# Design review: a nanobody against a YpoC-like protein

The starting design was a 126-residue nanobody set against a mostly helical surface of the YpoC-like domain-containing protein from Paenisporosarcina. All structures and binding outcomes here were computed, and none was measured in an experiment.

Target sequence: MIRFDAKHAHKEHLSGILSQWSTLKEMIQDAFKLKNKGVHEQMLLGIKLYEDLLVQVSESTSFKPDEIQDYEIIPLNGKERYIFIITNSNRYVASSQLNELFDETIKKIARLRIKSN

Starting design: EVQLLESGGGEVQPGGSLRLSCAASGFTGDILFMSWYRQAPGKQREWVSTIILGRYIFYAESVKGRFTISRDNAKNTLYLQMSSLRAEDTAVYYCAAREIDEDDPTDPSFDDPDYWGQGTLVTVKP

The two are predicted to dock like this:
């Protein structure tokens, strides 16, 4: 199990990742509307940013996809959802799922910070 | 036509190593994933490892830490580096692949590759 690390999960530690995701999320939504072929690359960046979030708040120095289920912070069914996103990264439904995974993970981080006291 | 051709099988002592290769050709689109499966005599085919988009790697629990999957995207060649081999690893090893299909609904299951190779035999001697 890769444990949650509350020391690295405060808002000041996450602000860069969350700011980048807020911007990238809107760019991805716009790219799907415009049927921009570059949306696949933007989705790969979004997936990487999610992986960076997992590492940032965990006792981990690097991300391996095969270990995603081992992260304490991963939401319910997180492995299956992550696999769906990477296998459908050129589709709008994957962008919606990535946003949901981000949101749920952020909420779980907030809950676990409180419990770690 | 799509072809997957495995090679590198053979006989090895327990604790030994082998490297399998799978040369892929004939794809008209981009490859979504490539996988290794194996089938021991009298057993059902079992999943071993998958690499998605040439970068997202997954292993069956039974081989984790002993096998390494990799892909040379320029050559469309899949590899399986096997080490610390055991008698229970004796099987015919199959390469499998699925193309990206932008027009069809995706099946999220990894158990349904579009293409299969003919297999290469790995025998780990007692």
């Amino acid at each position: 199990m890769i444990r949650f690390d509350a020391k690295h999960a405060h808002k000041e530690h996450l602000s860069g990742i969350l700011s980048q995701w807020s911007t990238l999320k809107e760019m991805i939504q716009d790219a799907f509307k415009l049927k921009n072929k570059g949306v696949h690359e933007q989705m790969l960046l979004g997936i990487k940013l999610y992986e960076d979030l997992l590492v940032q708040v965990s006792e981990s120095t690097s991300f391996k996809p095969d270990e995603i289920q081992d992260y304490e912070i991963i939401p319910l069914n997180g492995k299956e959802r992550y696999i769906f996103i990477i296998t459908n990264s050129n589709r709008y439904v994957a962008s919606s799922q990535l946003n949901e995974l981000f949101d749920e993970t952020i909420k779980k981080i907030a809950r676990l910070r409180i419990k770690s006291n | 036509e799509v072809q997957l051709l495995e090679s590198g099988g053979g006989e090895v002592q327990p604790g030994g190593s082998l490297r399998l290769s799978c040369a892929a050709s004939g794809f008209t689109g981009d490859i979504l994933f490539m996988s290794w499966y194996r089938q021991a005599p009298g057993k059902q085919r079992e999943w071993v490892s998958t690499i998605i988009l040439g970068r997202y790697i997954f292993y069956a629990e039974s081989v984790k830490g002993r096998f390494t999957i990799s892909r040379d995207n320029a050559k469309n060649t899949l590899y399986l580096q096997m080490s610390s081999l055991r008698a229970e690893d004796t099987a015919v090893y199959y390469c499998a692949a699925r193309e990206i299909d932008e027009d069809d609904p995706t099946d999220p299951s990894f158990d349904d590759p579009d293409y299969w190779g003919q297999g290469t035999l790995v025998t780990v001697k007692p």

Residues are numbered sequentially along each chain, not by an antibody scheme.

The binder's CDR2 laid Ile52, Tyr56 and Phe58 on a largely hydrophobic patch around target Ile86. Target Asp66 formed hydrogen bonds with the backbone of binder Ile57 and Tyr59, and a salt bridge with framework Lys64. In CDR1, Leu32 rested on target Thr87. CDR3 placed Phe110 against target Ile83 and bonded to target Arg91 through the backbone of Asp101 and Asp104.

Each mutant was made from, and compared with, the current lead, meaning the best design up to that point.

## CDR2 near target Asp66 and Ile86

The first mutant changed binder Tyr59, whose backbone bonded to target Asp66, to Lys. Predicted binding went down sharply. The mutant could not be placed reliably on the target, so the cause is uncertain, though the ring may have supported the local backbone.

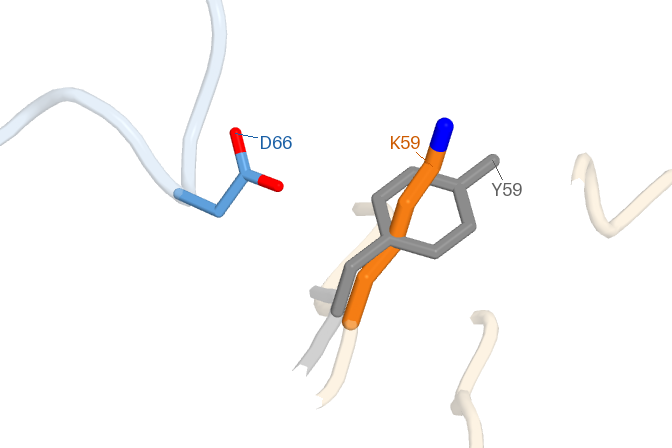
Tyr59 to Lys beside target Asp66, with the old side chain in gray, the new one in orange and the target in blue. Throughout, dashed lines are the polar contacts of just the one model drawn; some don't hold up in repeat predictions, and the text doesn't count them.

Binder Leu53, which only grazed target His40, Ile86 and Ser89, was changed to Asn. The complex was predicted to be far less stable. Again no dependable binding arrangement emerged. Such light contacts do not explain the loss, and leucine may instead have helped shape CDR2.

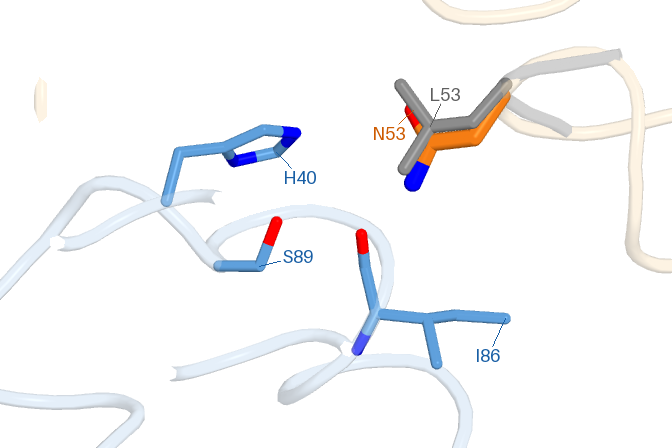
Leu53 to Asn, laid onto the earlier design's pose, with target His40, Ile86 and Ser89.

## CDR3 along target Phe84 to Arg91

Binder Pro108 to Val replaced a residue in faint contact with target Phe84. In the model, this left the binder far better at binding, and the mutant became the current lead. Val108 sat against target Thr87, and its backbone bonded to target Asn88. The backbone of binder Pro105 and Thr106 gained bonds to target Arg91, while binder Ile52 lost its Thr87 contact. Unlike proline, valine has a backbone NH, which may have helped the loop settle.

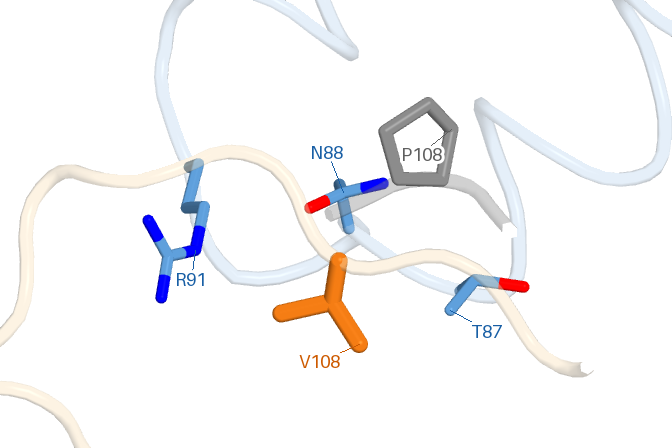
Pro108 to Val, with the old binder laid onto the new pose, beside target Thr87, Asn88 and Arg91.

Binder Asp107, lying against target Phe84, was changed to Pro. The model suggested enhanced recognition, and the replacement was carried forward. Pro107 kept the Phe84 contact, although binder Pro105 lost its bond to target Arg91. With no contact gained, a plausible reason is that proline held the loop in its binding shape.

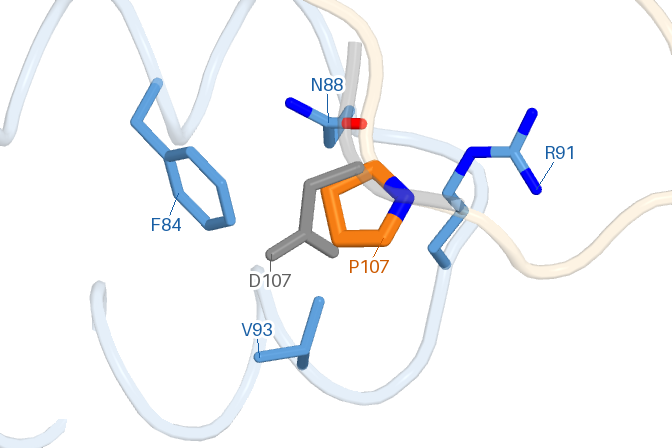
Asp107 to Pro among target Phe84, Asn88, Arg91 and Val93.

## The hydrophobic patch under CDR2

Binder Tyr56 to Phe removed the hydroxyl from a ring nestled against target Ile47, Pro65, Tyr82 and Ile86. Predicted binding held about steady, and the current lead kept Tyr56. Phenylalanine made the same contacts, suggesting that the hydroxyl added little.

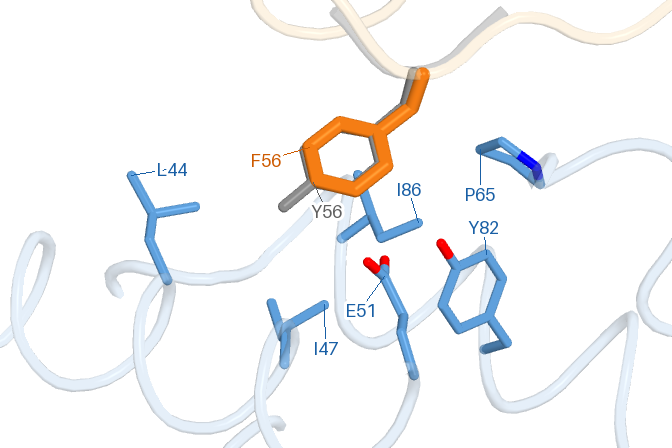
Tyr56 to Phe with target Leu44, Ile47, Glu51, Pro65, Tyr82 and Ile86.

Binder Ile52, which leaned on target Ile86, was changed to Tyr. The modelled binder appeared to bind much less tightly. Tyr52 reached both Ile86 and Thr87 of the target, but binder Val108 lost its hold on Thr87. The larger ring may have crowded CDR3 out of a more useful contact.

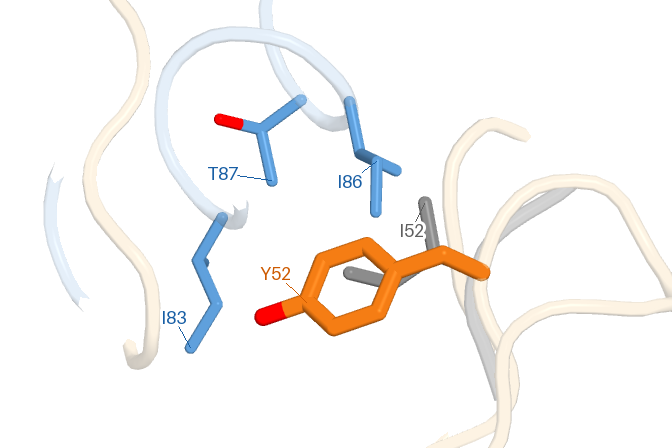
Ile52 to Tyr beside target Ile83, Ile86 and Thr87.

## CDR3 across the target helix and adjoining loop

Binder Ile100, just brushing target Asn90, was changed to Thr. Predicted binding stayed about where it was, and the replacement was not kept. Threonine touched Asn90 just as lightly, consistent with a peripheral position.

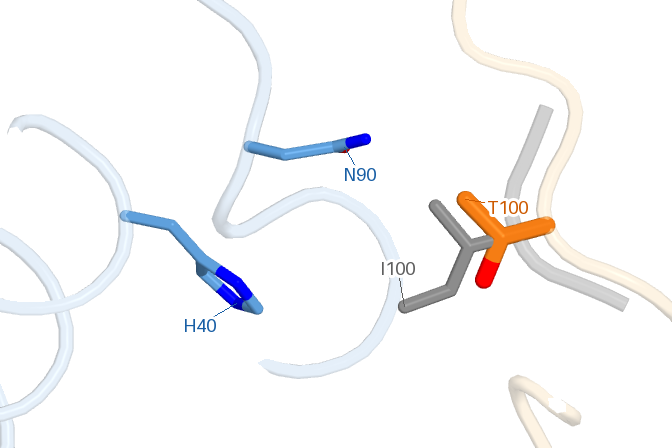
Ile100 to Thr near target His40 and Asn90.

Binder Pro107 to Asn put a polar side chain where proline had met target Phe84. The complex was predicted to be less stable. Asn107 still met Phe84, while a backbone bond to target Arg91 was gained at binder Pro105 and lost at Asp101. Like aspartate before it, asparagine probably left the loop more flexible.

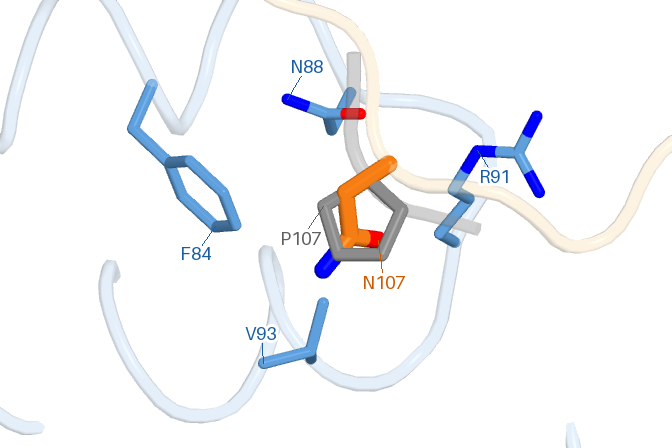
Pro107 to Asn among target Phe84, Asn88, Arg91 and Val93.

Binder Asp101, whose backbone bonded to target Arg91, was changed to Gln. In the model the binder was no better or worse, so Asp101 stayed. The backbone bond survived, and the negative charge appeared dispensable.

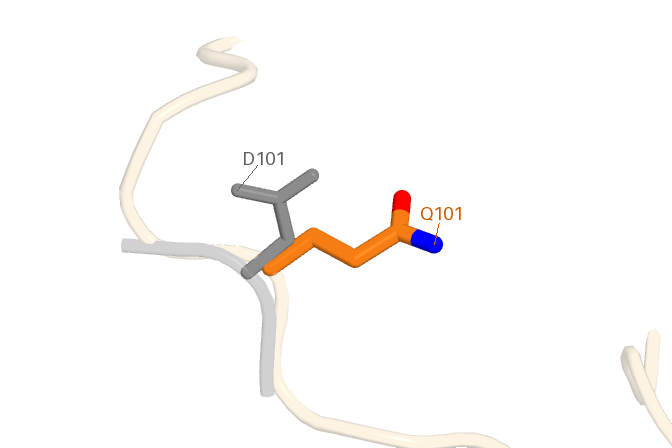
Asp101 to Gln, with no target residue close enough to be drawn.

Binder Val108 to Leu lengthened a residue that rested on target Thr87 and bonded through its backbone to Asn88. The model suggested that this hindered recognition. Leucine kept the bond but lost the Thr87 contact, implying that valine's compact, beta-branched shape mattered as well as its backbone.

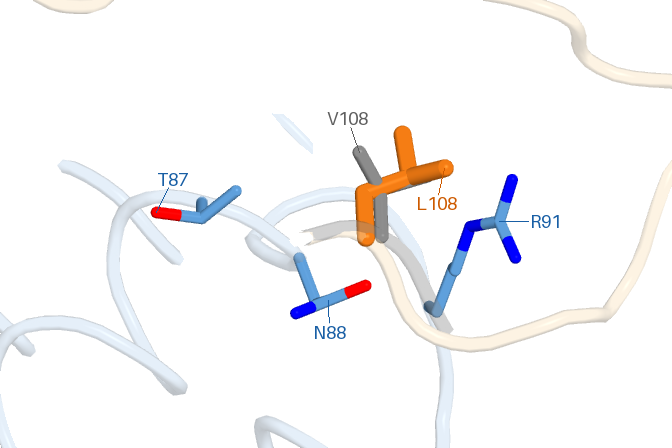
Val108 to Leu beside target Thr87, Asn88 and Arg91.

Binder Phe110, in contact with target Ile83, was changed to Ile. The prediction was tighter binding, and this mutant became the current lead. Ile110 stayed on Ile83, and binder Phe58 gained contact with target Lys79. The smaller hydrophobic side chain may have let CDR2 sit closer to the helix.

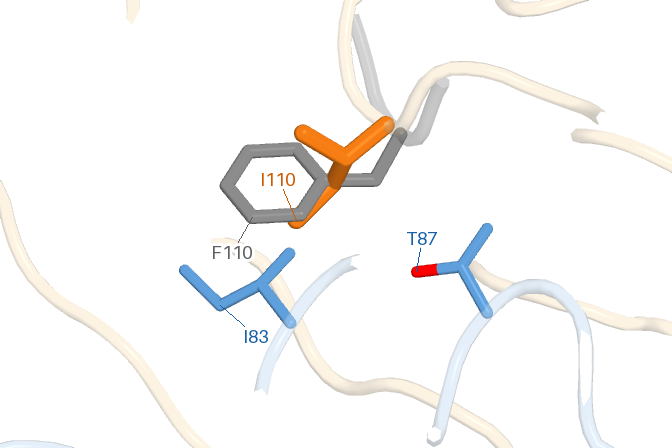
Phe110 to Ile beside target Ile83 and Thr87.

Binder Thr106, another backbone partner of target Arg91, was changed to Tyr. The modelled binder appeared to bind about as tightly, and Thr106 was retained. The bond persisted and the ring added no contact, probably because it pointed away from the target.

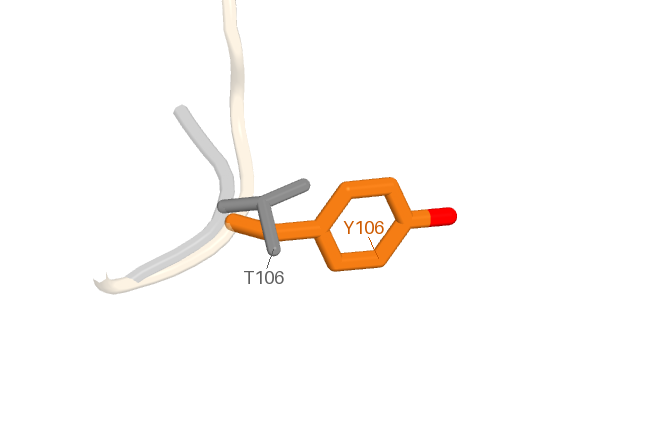
Thr106 to Tyr, with no target residue near enough to be shown.

## CDR1 at target Thr87

Binder Leu32 to Gln put an amide in place of a hydrophobic side chain resting on target Thr87. Predicted binding went down. Gln32 bonded to the Thr87 backbone, and binder Phe33 gained contact with that residue. However, binder Tyr56 lost target Tyr82, and binder Phe58 lost target Lys79. The lost CDR2 packing seemingly outweighed both these gains and the separation of binder Lys64 from the like-charged Lys79.

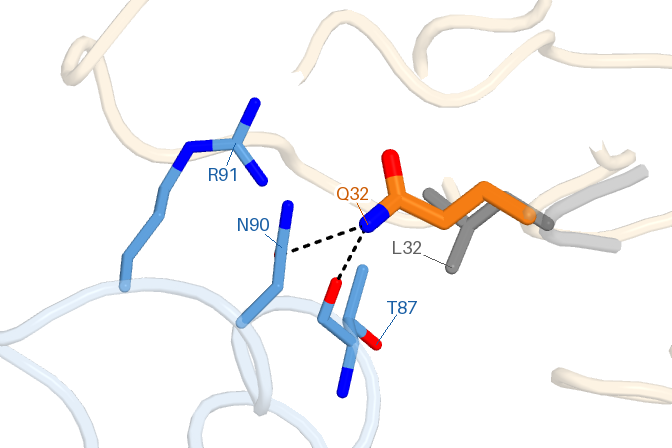
Leu32 to Gln near target Thr87, Asn90 and Arg91.

## The CDR3 tip near target Arg91 and Phe84

Binder Pro105, whose backbone again bonded to target Arg91 in the current lead, was changed to Asp. The complex was predicted to be about as stable as before, and Pro105 stayed. Asp105 only skimmed Arg91 and formed no salt bridge, so this particular backbone bond seemed to matter little.

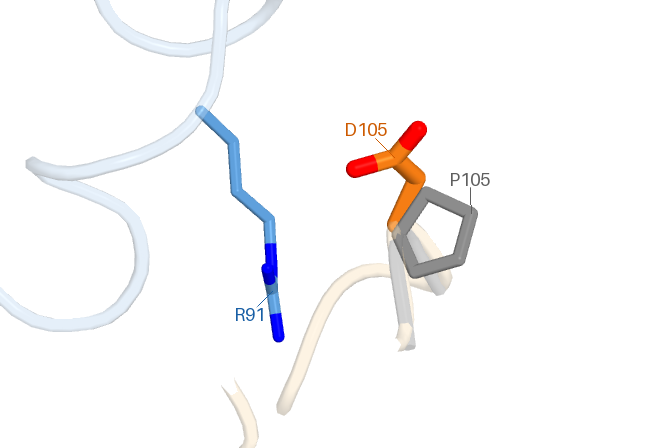
Pro105 to Asp beside target Arg91.

Binder Pro107 to Phe placed an aromatic ring at the position touching target Phe84. In the model, this left the binder worse at binding. Phe107 kept that contact and also reached target Val93, but the extra packing apparently could not make up for losing proline's restraint on the loop.

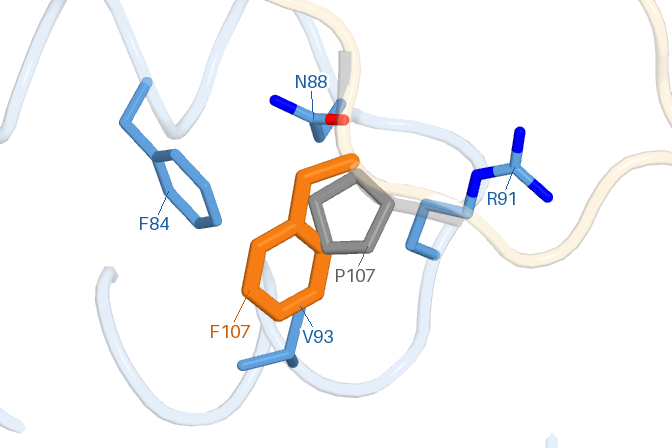
Pro107 to Phe among target Phe84, Asn88, Arg91 and Val93.

## CDR2 between target Ile47 and Tyr82

Binder Tyr56 to Gly removed the side chain that lay against target Ile47, Pro65, Tyr82 and Ile86. The model suggested that recognition was severely hindered. Glycine made only glancing contact with Pro65 and Ile86. Since phenylalanine had been tolerated, the missing ring was the likely cause, perhaps together with a looser backbone.

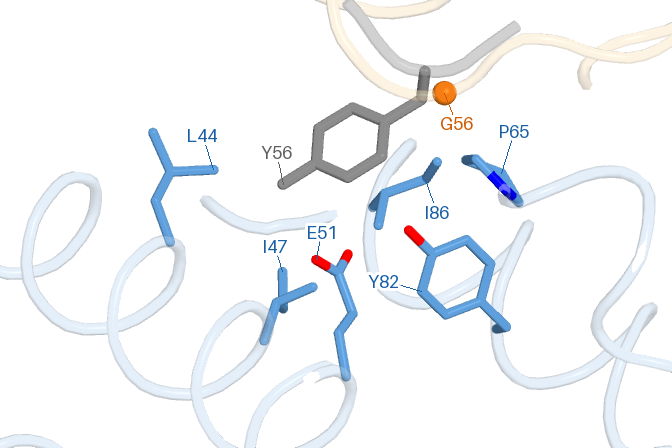
Tyr56 to Gly with target Leu44, Ile47, Glu51, Pro65, Tyr82 and Ile86.

## The whole interface

The best design of the series combined Pro108 to Val, Asp107 to Pro and Phe110 to Ile. Its predicted binding was far better than that of the starting design, and its interface was modelled with confidence.

Final design: EVQLLESGGGEVQPGGSLRLSCAASGFTGDILFMSWYRQAPGKQREWVSTIILGRYIFYAESVKGRFTISRDNAKNTLYLQMSSLRAEDTAVYYCAAREIDEDDPTPVSIDDPDYWGQGTLVTVKP

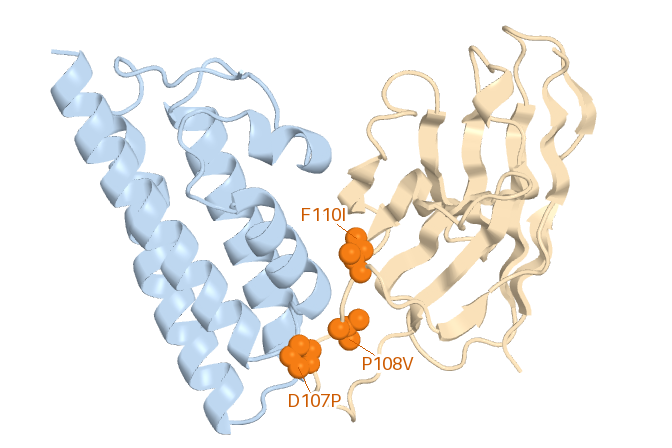
The final complex, with the target in pale blue, the binder in pale orange and the side chains that differ from the start as orange spheres.

On the patch around target Ile86, the predictions favored an aromatic ring at binder position 56, with Ile52 and Leu53 alongside. Binder Phe58 made broad contact there but was never varied. At target Asp66, they favored keeping binder Tyr59, accompanied by the untested Lys64 salt bridge. Along target Ile83 to Asn88, they favored modestly sized nonpolar binder residues: Leu32, a rigid Pro107, a compact Val108 with its backbone free to bond, and Ile110. Target Arg91 was held through the binder's backbone, and binder positions 100, 101, 105 and 106 each tolerated the one replacement tried.

The predictions argued against extra bulk at binder positions 52 and 108, polar amides at 32 and 53, lysine at 59 and glycine at 56. Proline was favored at 107 over every alternative tried, but was best avoided at 108.